Q: What surface does this minibinder cover on its target, an SDR family NAD(P)-dependent oxidoreductase from Actinomycetes?

Target: MTSTLIVGGSGGLGGVIAQYFANRGDDVIITSRDKARAETIAAGIGVGVRGLALDLAQPETISASLADVAEVDNLVITAVGQAANTLAQFNIADAVTAVTMKLVGYAETVRVLPTG

Starting binder: EDFLILIKMKKEEDAKELFKLLKELVKKRPNVVIRMFKSKDGSVNIIVGDKDDPFFKLFYKLQ

Folding the sequences together gives this model.
């Protein structure tokens, strides 16, 4: 059984990717920042798809969030950051969040899940 | 709107199949870039995102 973890994946291309892995019969886990929402999204994708809470913006919590997830064969990480930051319209908090999610959150997720 | 999707897959043949699917889905979106490459650990990676996303090129270098 091939296992796949999808961080995010509720809509758009992420949703198409989630459906692809579920349709081929992978053991699929989908994440959202909220566990109940993740389970709802997972149920909408297919029977046996599991939901899990994971927050890319709080990388220090990712290892605990994935504690019960064994090694996966495939990892999909989606971060949809819509904060527009330019030097003319710069928001420090939004910029820090974007860097945290896309650099630190992605890296920690890859580090915690053993590569196959 | 910007987005970045990183896909890390163990089997190259599976990655090629998904890459073809995603490439068809985004071919009418001129600002969307899709790339496939192999990491040093042997995994096959697909990166999909807005070509102007500042993290797009950075993730390519990190792998």
């Amino acid at each position: 059984m091939t296992s796949t973890l999808i961080v995010g994946g509720s809509g758009g291309l992420g949703g198409v990717i989630a459906q692809y892995f579920a349709n081929r019969g992978d053991d699929v886990i989908i994440t959202s920042r909220d566990k109940a929402r993740a389970e709802t999204i997972a149920a909408g994708i297919g029977v046996g798809v599991r939901g899990l809470a994971l927050d890319l913006a709080q990388p220090e919590t990712i290892s605990a969030s994935l504690a019960d997830v064994a090694e996966v064969d495939n990892l999909v990480i989606t971060a949809v950051g819509q904060a527009a930051n330019t030097l003319a319209q710069f928001n420090i908090a939004d910029a820090v969040t974007a860097v945290t999610m896309k650099l630190v959150g992605y890296a920690e997720t890859v580090r915690v899940l053993p590569t196959g | 709107e910007d987005f970045l999707i990183l896909i890390k897959m163990k089997k190259e043949e599976d990655a090629k199949e998904l890459f073809k699917l995603l490439k068809e889905l985004v071919k009418k979106r001129p600002n969307v870039v899709i790339r496939m490459f192999k990491s040093k650990d042997g995994s096959v990676n697909i990166i999909v995102g807005d070509k102007d996303d500042p993290f797009f090129k950075l993730f390519y270098k990190l792998q």

A: The binder's first strand pairs with an exposed target strand, around Leu75 to Ala79. Its first helix covers target Leu13, Ile17, Tyr20 and Phe21 on one side, and its second helix covers target Lys102, Leu103 and Tyr106 on the other. Every structure here, and every gain, loss or tie, is computed rather than measured. Replacements are always in the binder, and the partners they contact belong to the target.

Q: What do Ile5→Gln, Glu17→Ile and Phe59→Tyr do?

A: This mutant scores about level with the starting design, which remains the current lead. Gln5 keeps isoleucine's contacts with Leu13, Ile17 and Thr78 and adds a hydrogen bond to Thr78. Tyr59 bonds to the Lys102 backbone, while Ile17 of the binder loses glutamate's bond to Tyr20. The changes may offset one another.

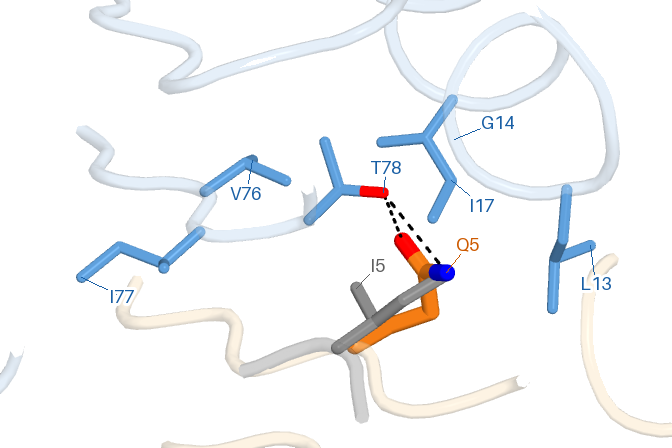
Ile5→Gln near target Leu13, Ile17 and Thr78, with the old side chain gray, the new orange and target residues blue. Here and below, any dashes link polar atoms that lie close in one sampled model; the discussion ignores those that don't recur across predictions.

Q: And Asp2→His, Ile5→Tyr, Leu21→Tyr and Asp41→Ser?

A: They are predicted to be tolerated, leaving the lead unchanged. His2 trades a salt bridge with Lys102 for backbone pairing with Gly81. Tyr5 retains the old packing and bonds to the Gly14 backbone, suggesting room for a ring. Tyr21 settles against Val16 and Tyr20.

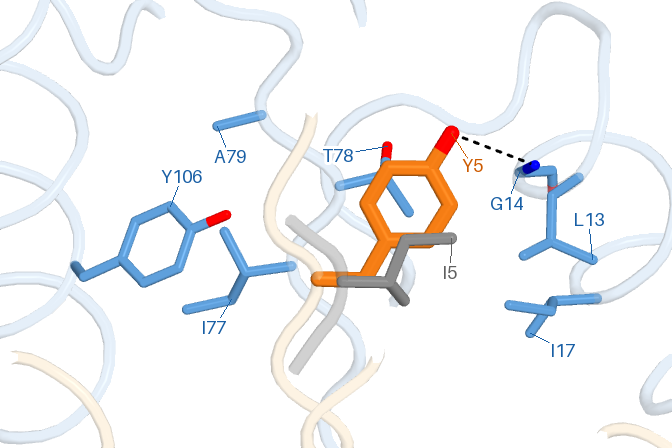
Ile5→Tyr beside target Leu13, Gly14, Ile17 and Thr78.

Q: What about Leu6→Tyr, Phe59→Val and Leu62→Ala?

A: Predicted affinity hardly moves, so the lead stays. Tyr6 keeps its contact with Tyr106 and adds packing on Ile77, perhaps compensating for the smaller Val59, which no longer reaches Lys102.

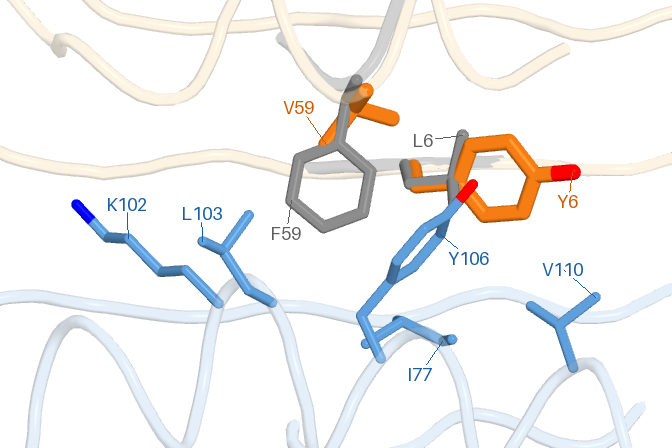
Leu6→Tyr and Phe59→Val near target Ile77, Lys102 and Tyr106.

Q: Asp2→Asn, Glu17→Lys, Leu58→Tyr and Phe59→His?

A: Predicted affinity rises, and this mutant becomes the current lead. Asn2 gives up the Lys102 salt bridge but bonds to the backbones of Gly81 and Ala83. His59 bonds to the Lys102 backbone and lies against Leu103 and Tyr106. Tyr58 still covers Leu103, while Lys17 only grazes Tyr20. The added hydrogen bonds may help, though no replacement can be credited alone.

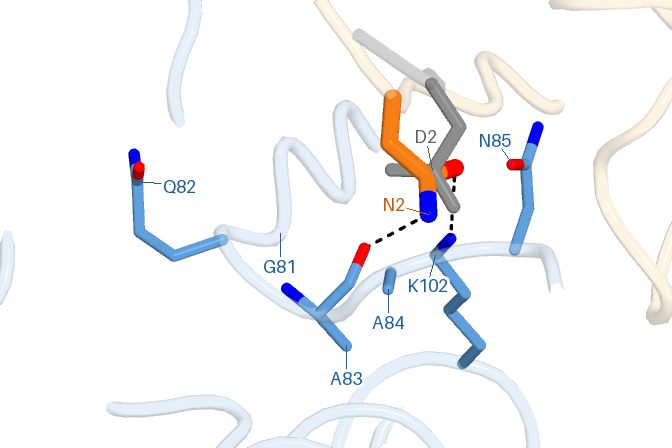
Asp2→Asn near target Gly81, Ala83 and Lys102.

Q: How do Ile5→Lys, Leu6→Met and Leu18→Trp fare?

A: Predicted binding is much weaker, and they are dropped. Lys5 loses target Ile17 and brings a charge into greasy surroundings. Met6 and Trp18 both touch more of the target, but binder Leu21 and Leu22 lose their contacts, so tryptophan may be displacing the helix.

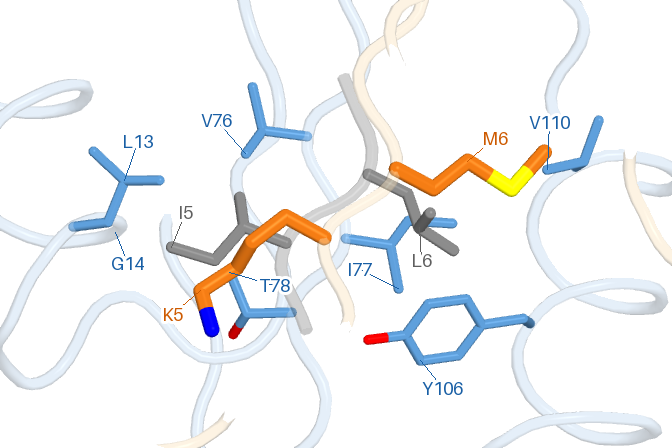
Ile5→Lys and Leu6→Met near target Leu13, Ile77, Thr78 and Tyr106.

Q: What follows from Lys8→Glu, Asp14→Tyr and Asp50→Tyr?

A: The mutant scores below the lead and is set aside. Glu8 keeps its backbone pairing with Leu75 but leaves Thr115. Tyr14 rests on Arg24 and gains a bond to Tyr20, yet cannot form aspartate's salt bridge. Binder Lys10 also loses its backbone bond to Asp73, which may loosen that end of the strand.

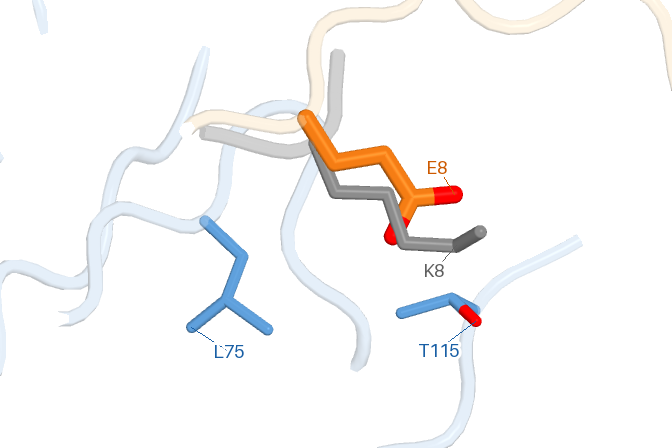
Lys8→Glu beside target Leu75 and Thr115.

Q: And Ser43→Thr, Phe55→Ala and Leu62→Asn?

A: The combination is predicted to be advantageous and becomes the current lead. Thr43 hydrogen-bonds to Thr115, which serine only brushed. Ala55 gives up Ala98 and Val99 but retains Lys102 and Leu103, and Asn62 has no lasting partner. Binder Leu4 regains its hold on Tyr106, possibly because less bulk nearby lets the strand settle.

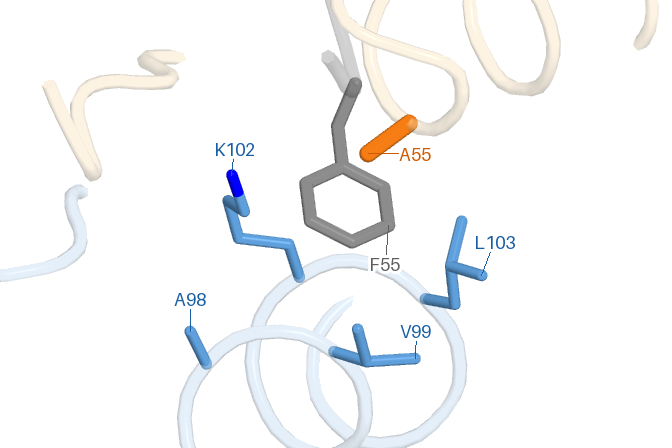
Phe55→Ala facing target Ala98, Val99, Lys102 and Leu103.

Q: What about Lys11→Asn, Ser39→Gly and Gln63→Asn?

A: The modelled interface is about as good, and the lead stands. Positions 11 and 39 stay clear of the target, and position 63 still skims Val110. Binder Thr43 loses its bond to Thr115, so that bond appears dispensable.

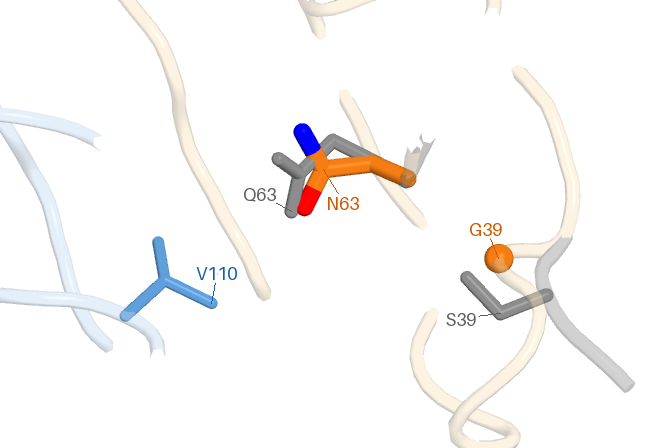
Gln63→Asn and Ser39→Gly, with target Val110.

Q: Leu4→Phe, Asp14→Glu, Lys28→Asp and Ala55→Phe?

A: Predicted affinity falls, so none is kept. Phe4 holds Ala79 and Tyr106 but loses Lys102, while Glu14 preserves the Arg24 salt bridge. Phe55 recovers Ala98 and Val99, showing that broader contact need not mean a better design.

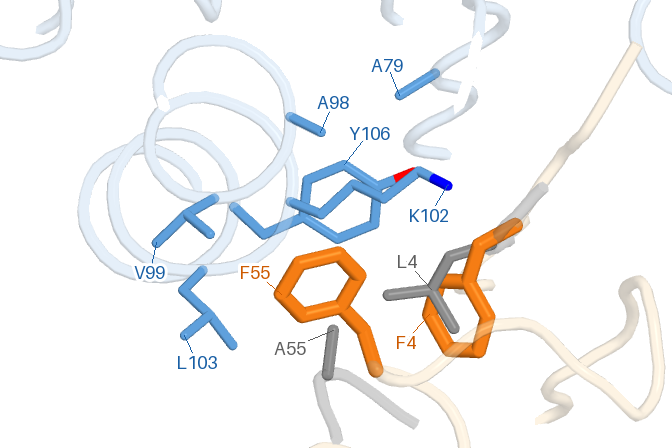
Leu4→Phe and Ala55→Phe near target Ala79, Val99, Lys102 and Tyr106.

Q: How about Glu1→Met, Lys8→Arg, Thr43→Ser and Ala55→Phe?

A: Together they are predicted to be damaging, and the lead holds. Met1 gains Val80 and Gly81, Arg8 gains Tyr106, and Phe55 again spreads further. However, Ser43 leaves Thr115 and binder Leu4 slips off Tyr106, reversing earlier gains.

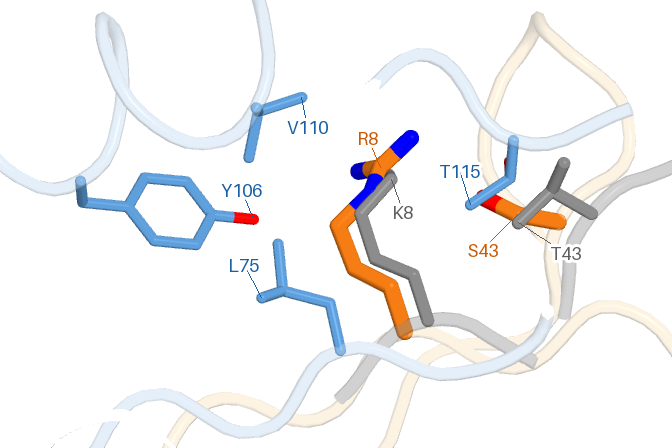
Lys8→Arg and Thr43→Ser near target Leu75, Tyr106, Val110 and Thr115.

Q: What do Glu13→Lys, Tyr60→Leu and Gln63→Asn change?

A: Predicted binding is essentially the same, as is the lead. Binder positions 13 and 60 have no steady partner before or after, and Asn63 remains marginal to Val110, which probably explains the indifference.

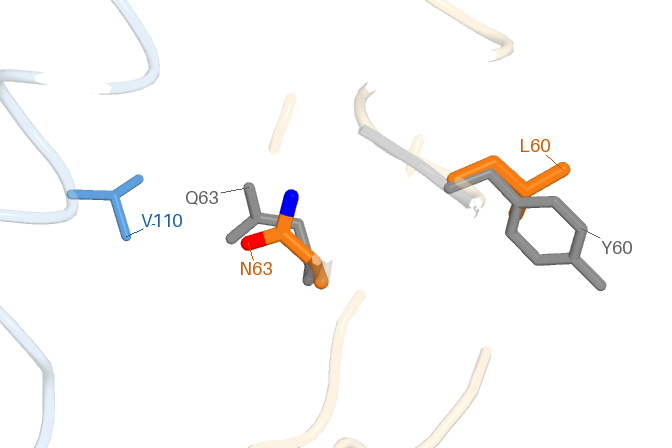
Gln63→Asn and Tyr60→Leu, with target Val110.

Q: And Leu6→Val, Met9→Gln and Leu22→Val?

A: The modelled interface deteriorates sharply, and the mutant is discarded. Val6 keeps leucine's partners and Val22 adds Leu13. Polar Gln9, though, loses Phe21, an aromatic ring well suited to methionine's flexible, nonpolar chain. That loss may matter, as may binder Leu4 leaving Tyr106.

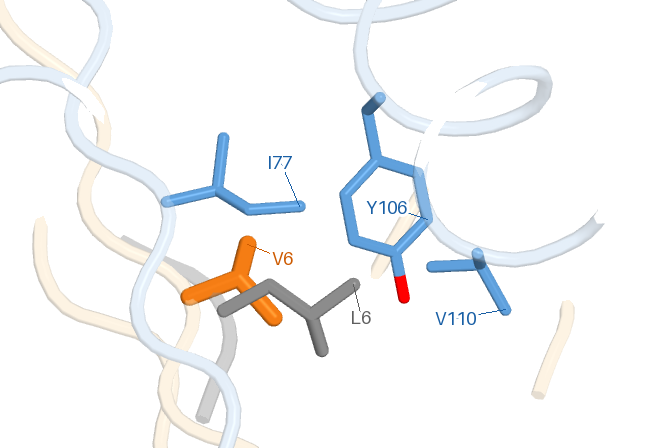
Leu6→Val near target Ile77, Tyr106 and Val110.

Q: What happens with Leu4→Met, Leu6→Arg and Met9→Leu?

A: This mutant scores below the lead, which stays. Leu9 preserves packing on Phe21 and Asn74, and Arg6 adds a hydrogen bond to Tyr106. Met4 retains only backbone pairing with Ala79, and its loss of Lys102 and Tyr106 is a plausible cost.

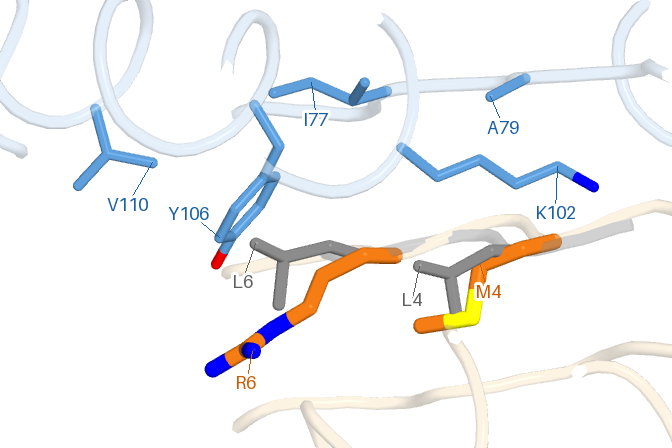
Leu6→Arg and Leu4→Met near target Ile77, Ala79, Lys102 and Tyr106.

Q: Asn2→His, Ile5→Val, Leu25→Phe and Ala55→Ile?

A: Predicted binding is weaker, so they are not adopted. His2 still bonds to Gly81 and Lys102, and Phe25 adds Val16. The shorter Val5 misses target Ile17. Ile55 reaches Ala98 and Val99, but binder Leu4 again loses Tyr106.

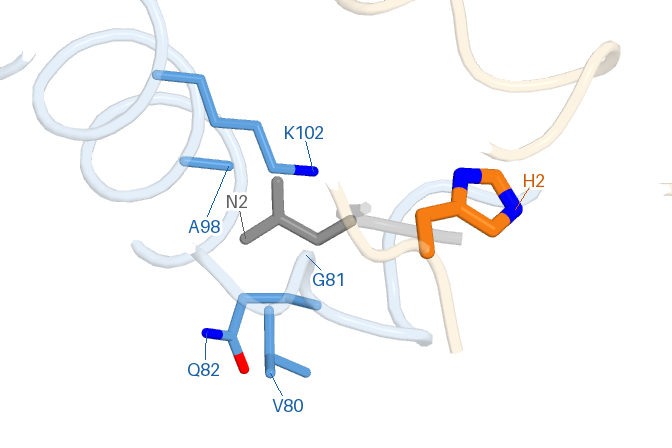
Asn2→His near target Gly81 and Lys102.

Q: What about Phe3→Val, Ile5→Ala, Leu6→Tyr and Leu25→Gly?

A: Predicted affinity falls steeply, leaving the lead in place. Ala5 loses Ile17 and Thr78, while Gly25 loses Leu13 and may destabilize its own helix. Val3 adds Val80 and Tyr6 bonds to Tyr106, apparently too little to repay the missing hydrophobic packing.

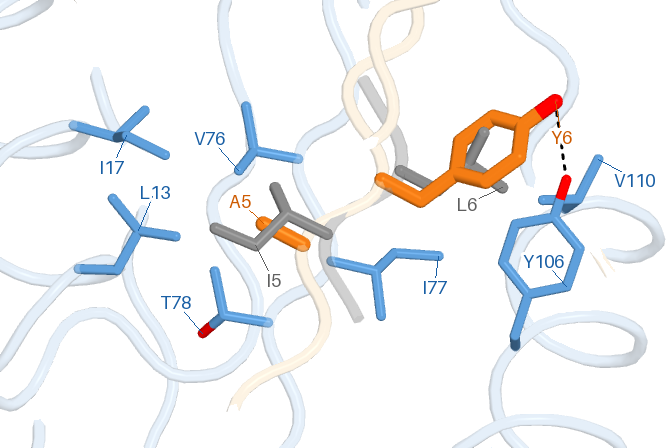
Ile5→Ala and Leu6→Tyr near target Leu13, Ile17, Thr78 and Tyr106.

Q: And Leu4→Arg, Leu6→Phe, Asp14→Glu and Leu18→Phe?

A: The mutant scores far below the lead and is dropped. Arg4 loses Tyr106 and puts a positive charge beside Lys102. Phe6 and Glu14 keep their partners, and Phe18 adds Ile17, but binder Lys8 stops packing on Leu75 and Val110. The strand's side chains seem to fit less well.

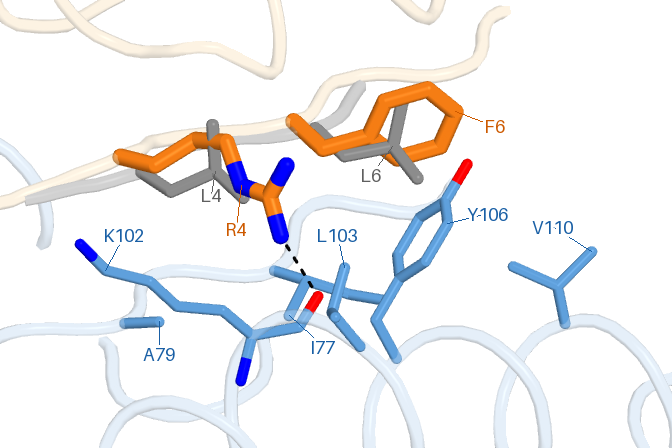
Leu4→Arg and Leu6→Phe near target Ile77, Ala79, Lys102 and Tyr106.

Q: How do Glu1→Arg, Leu4→Val, Asp53→Arg and Ala55→Gln fare?

A: The modelled interface deteriorates, and the lead is retained. Val4 keeps only its backbone pairing, Arg53 forfeits the salt bridge with Lys102, and Gln55 leaves Lys102 and Leu103. Much of the grip on that target helix disappears, probably accounting for the decline.

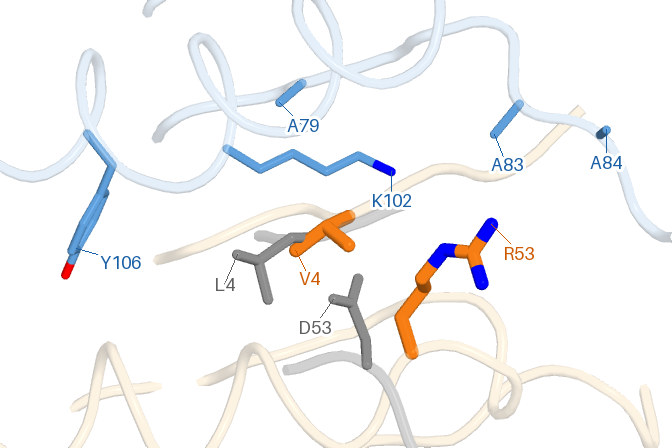
Leu4→Val and Asp53→Arg near target Ala79, Lys102 and Tyr106.

Q: Glu1→Tyr, Phe3→Ala, Lys8→Met and Met9→Lys?

A: They are predicted to be severely damaging and are discarded. Ala3 loses Leu13, and Met8 stops packing on Leu75. Lys9 bonds to Asn74 but abandons Phe21 and sits near Arg24, where like charges probably repel.

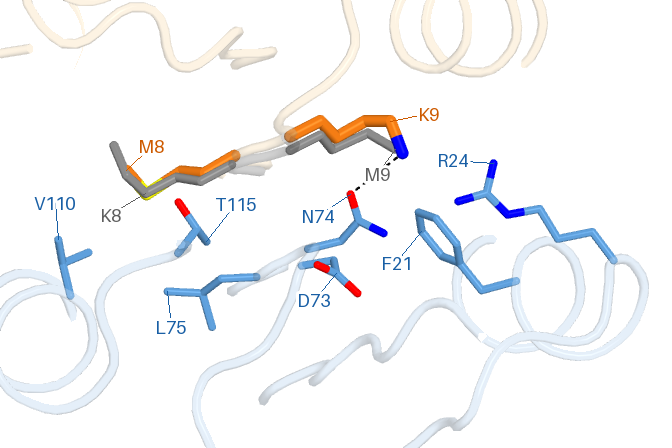
Lys8→Met and Met9→Lys near target Phe21, Arg24, Asn74 and Leu75.

Q: What about Leu6→Ile, Lys8→Trp and Met9→His?

A: Predicted binding is far weaker, so the lead stays. Ile6 and Trp8 keep their predecessors' partners, but His9 makes only glancing contact with Phe21 and Asn74. This again suggests a need for nonpolar packing at position 9.

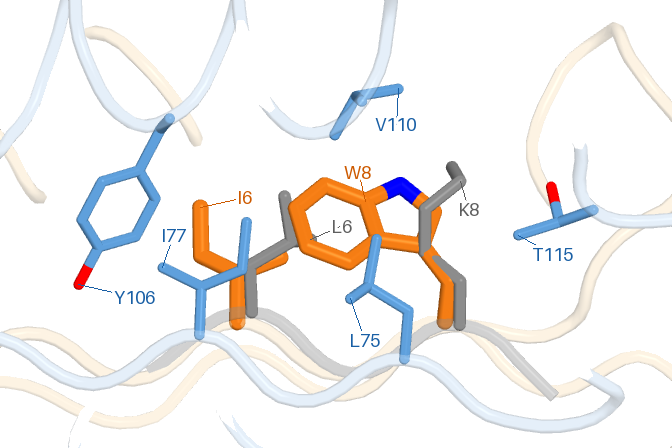
Lys8→Trp and Leu6→Ile near target Leu75, Ile77, Tyr106 and Val110.

Q: Which design is best overall?

A: The current lead, carrying Asp2→Asn, Glu17→Lys, Ser43→Thr, Phe55→Ala, Leu58→Tyr, Phe59→His and Leu62→Asn. It scores above the start, and its interface is modelled with confidence.

Final binder: ENFLILIKMKKEEDAKKLFKLLKELVKKRPNVVIRMFKSKDGTVNIIVGDKDDPAFKYHYKNQ

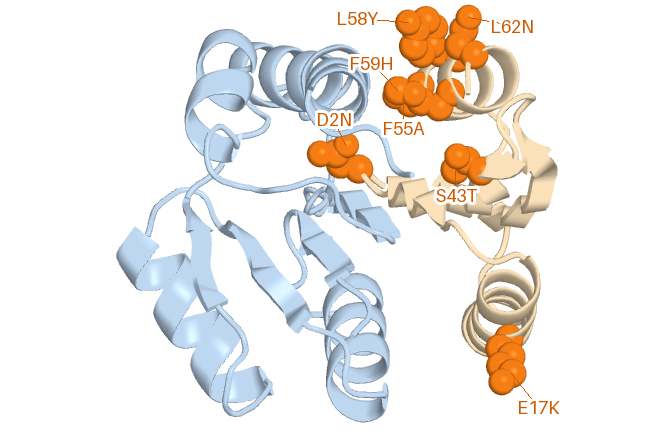
The whole final complex, target pale blue and binder pale orange, with side chains that differ from the start as orange spheres.

Q: What does this target want from a binder?

A: The predictions favor a strand whose backbone pairs with target Gly81, Ala79, Ile77, Leu75 and Asp73 through binder positions 2, 4, 6, 8 and 10. Since replacements came in groups, the side-chain preferences are inferences.

On the binder strand, they favor Leu4 against Tyr106 and Lys102, a residue at 5 that reaches Ile17, Leu6 or possibly tyrosine against Tyr106, Lys8 across Leu75 and Val110, and a nonpolar chain such as Met9 on Phe21. Binder leucines 18, 21, 22 and 25 cover the hydrophobic helix face, while Lys10, Asp14 and Asp53 pair with target Asp73, Arg24 and Lys102. Asn2, a small Ala55 and the hydrogen-bonding His59 accompany the predicted gains.

They disfavor polar or charged residues at 9, a lysine or short side chain at 5, and stripping the cover from Leu13. Replacing Leu4 or Lys8, putting rings at 18, or enlarging Ala55 also accompanies weaker predicted binding, even where contact with the target grows.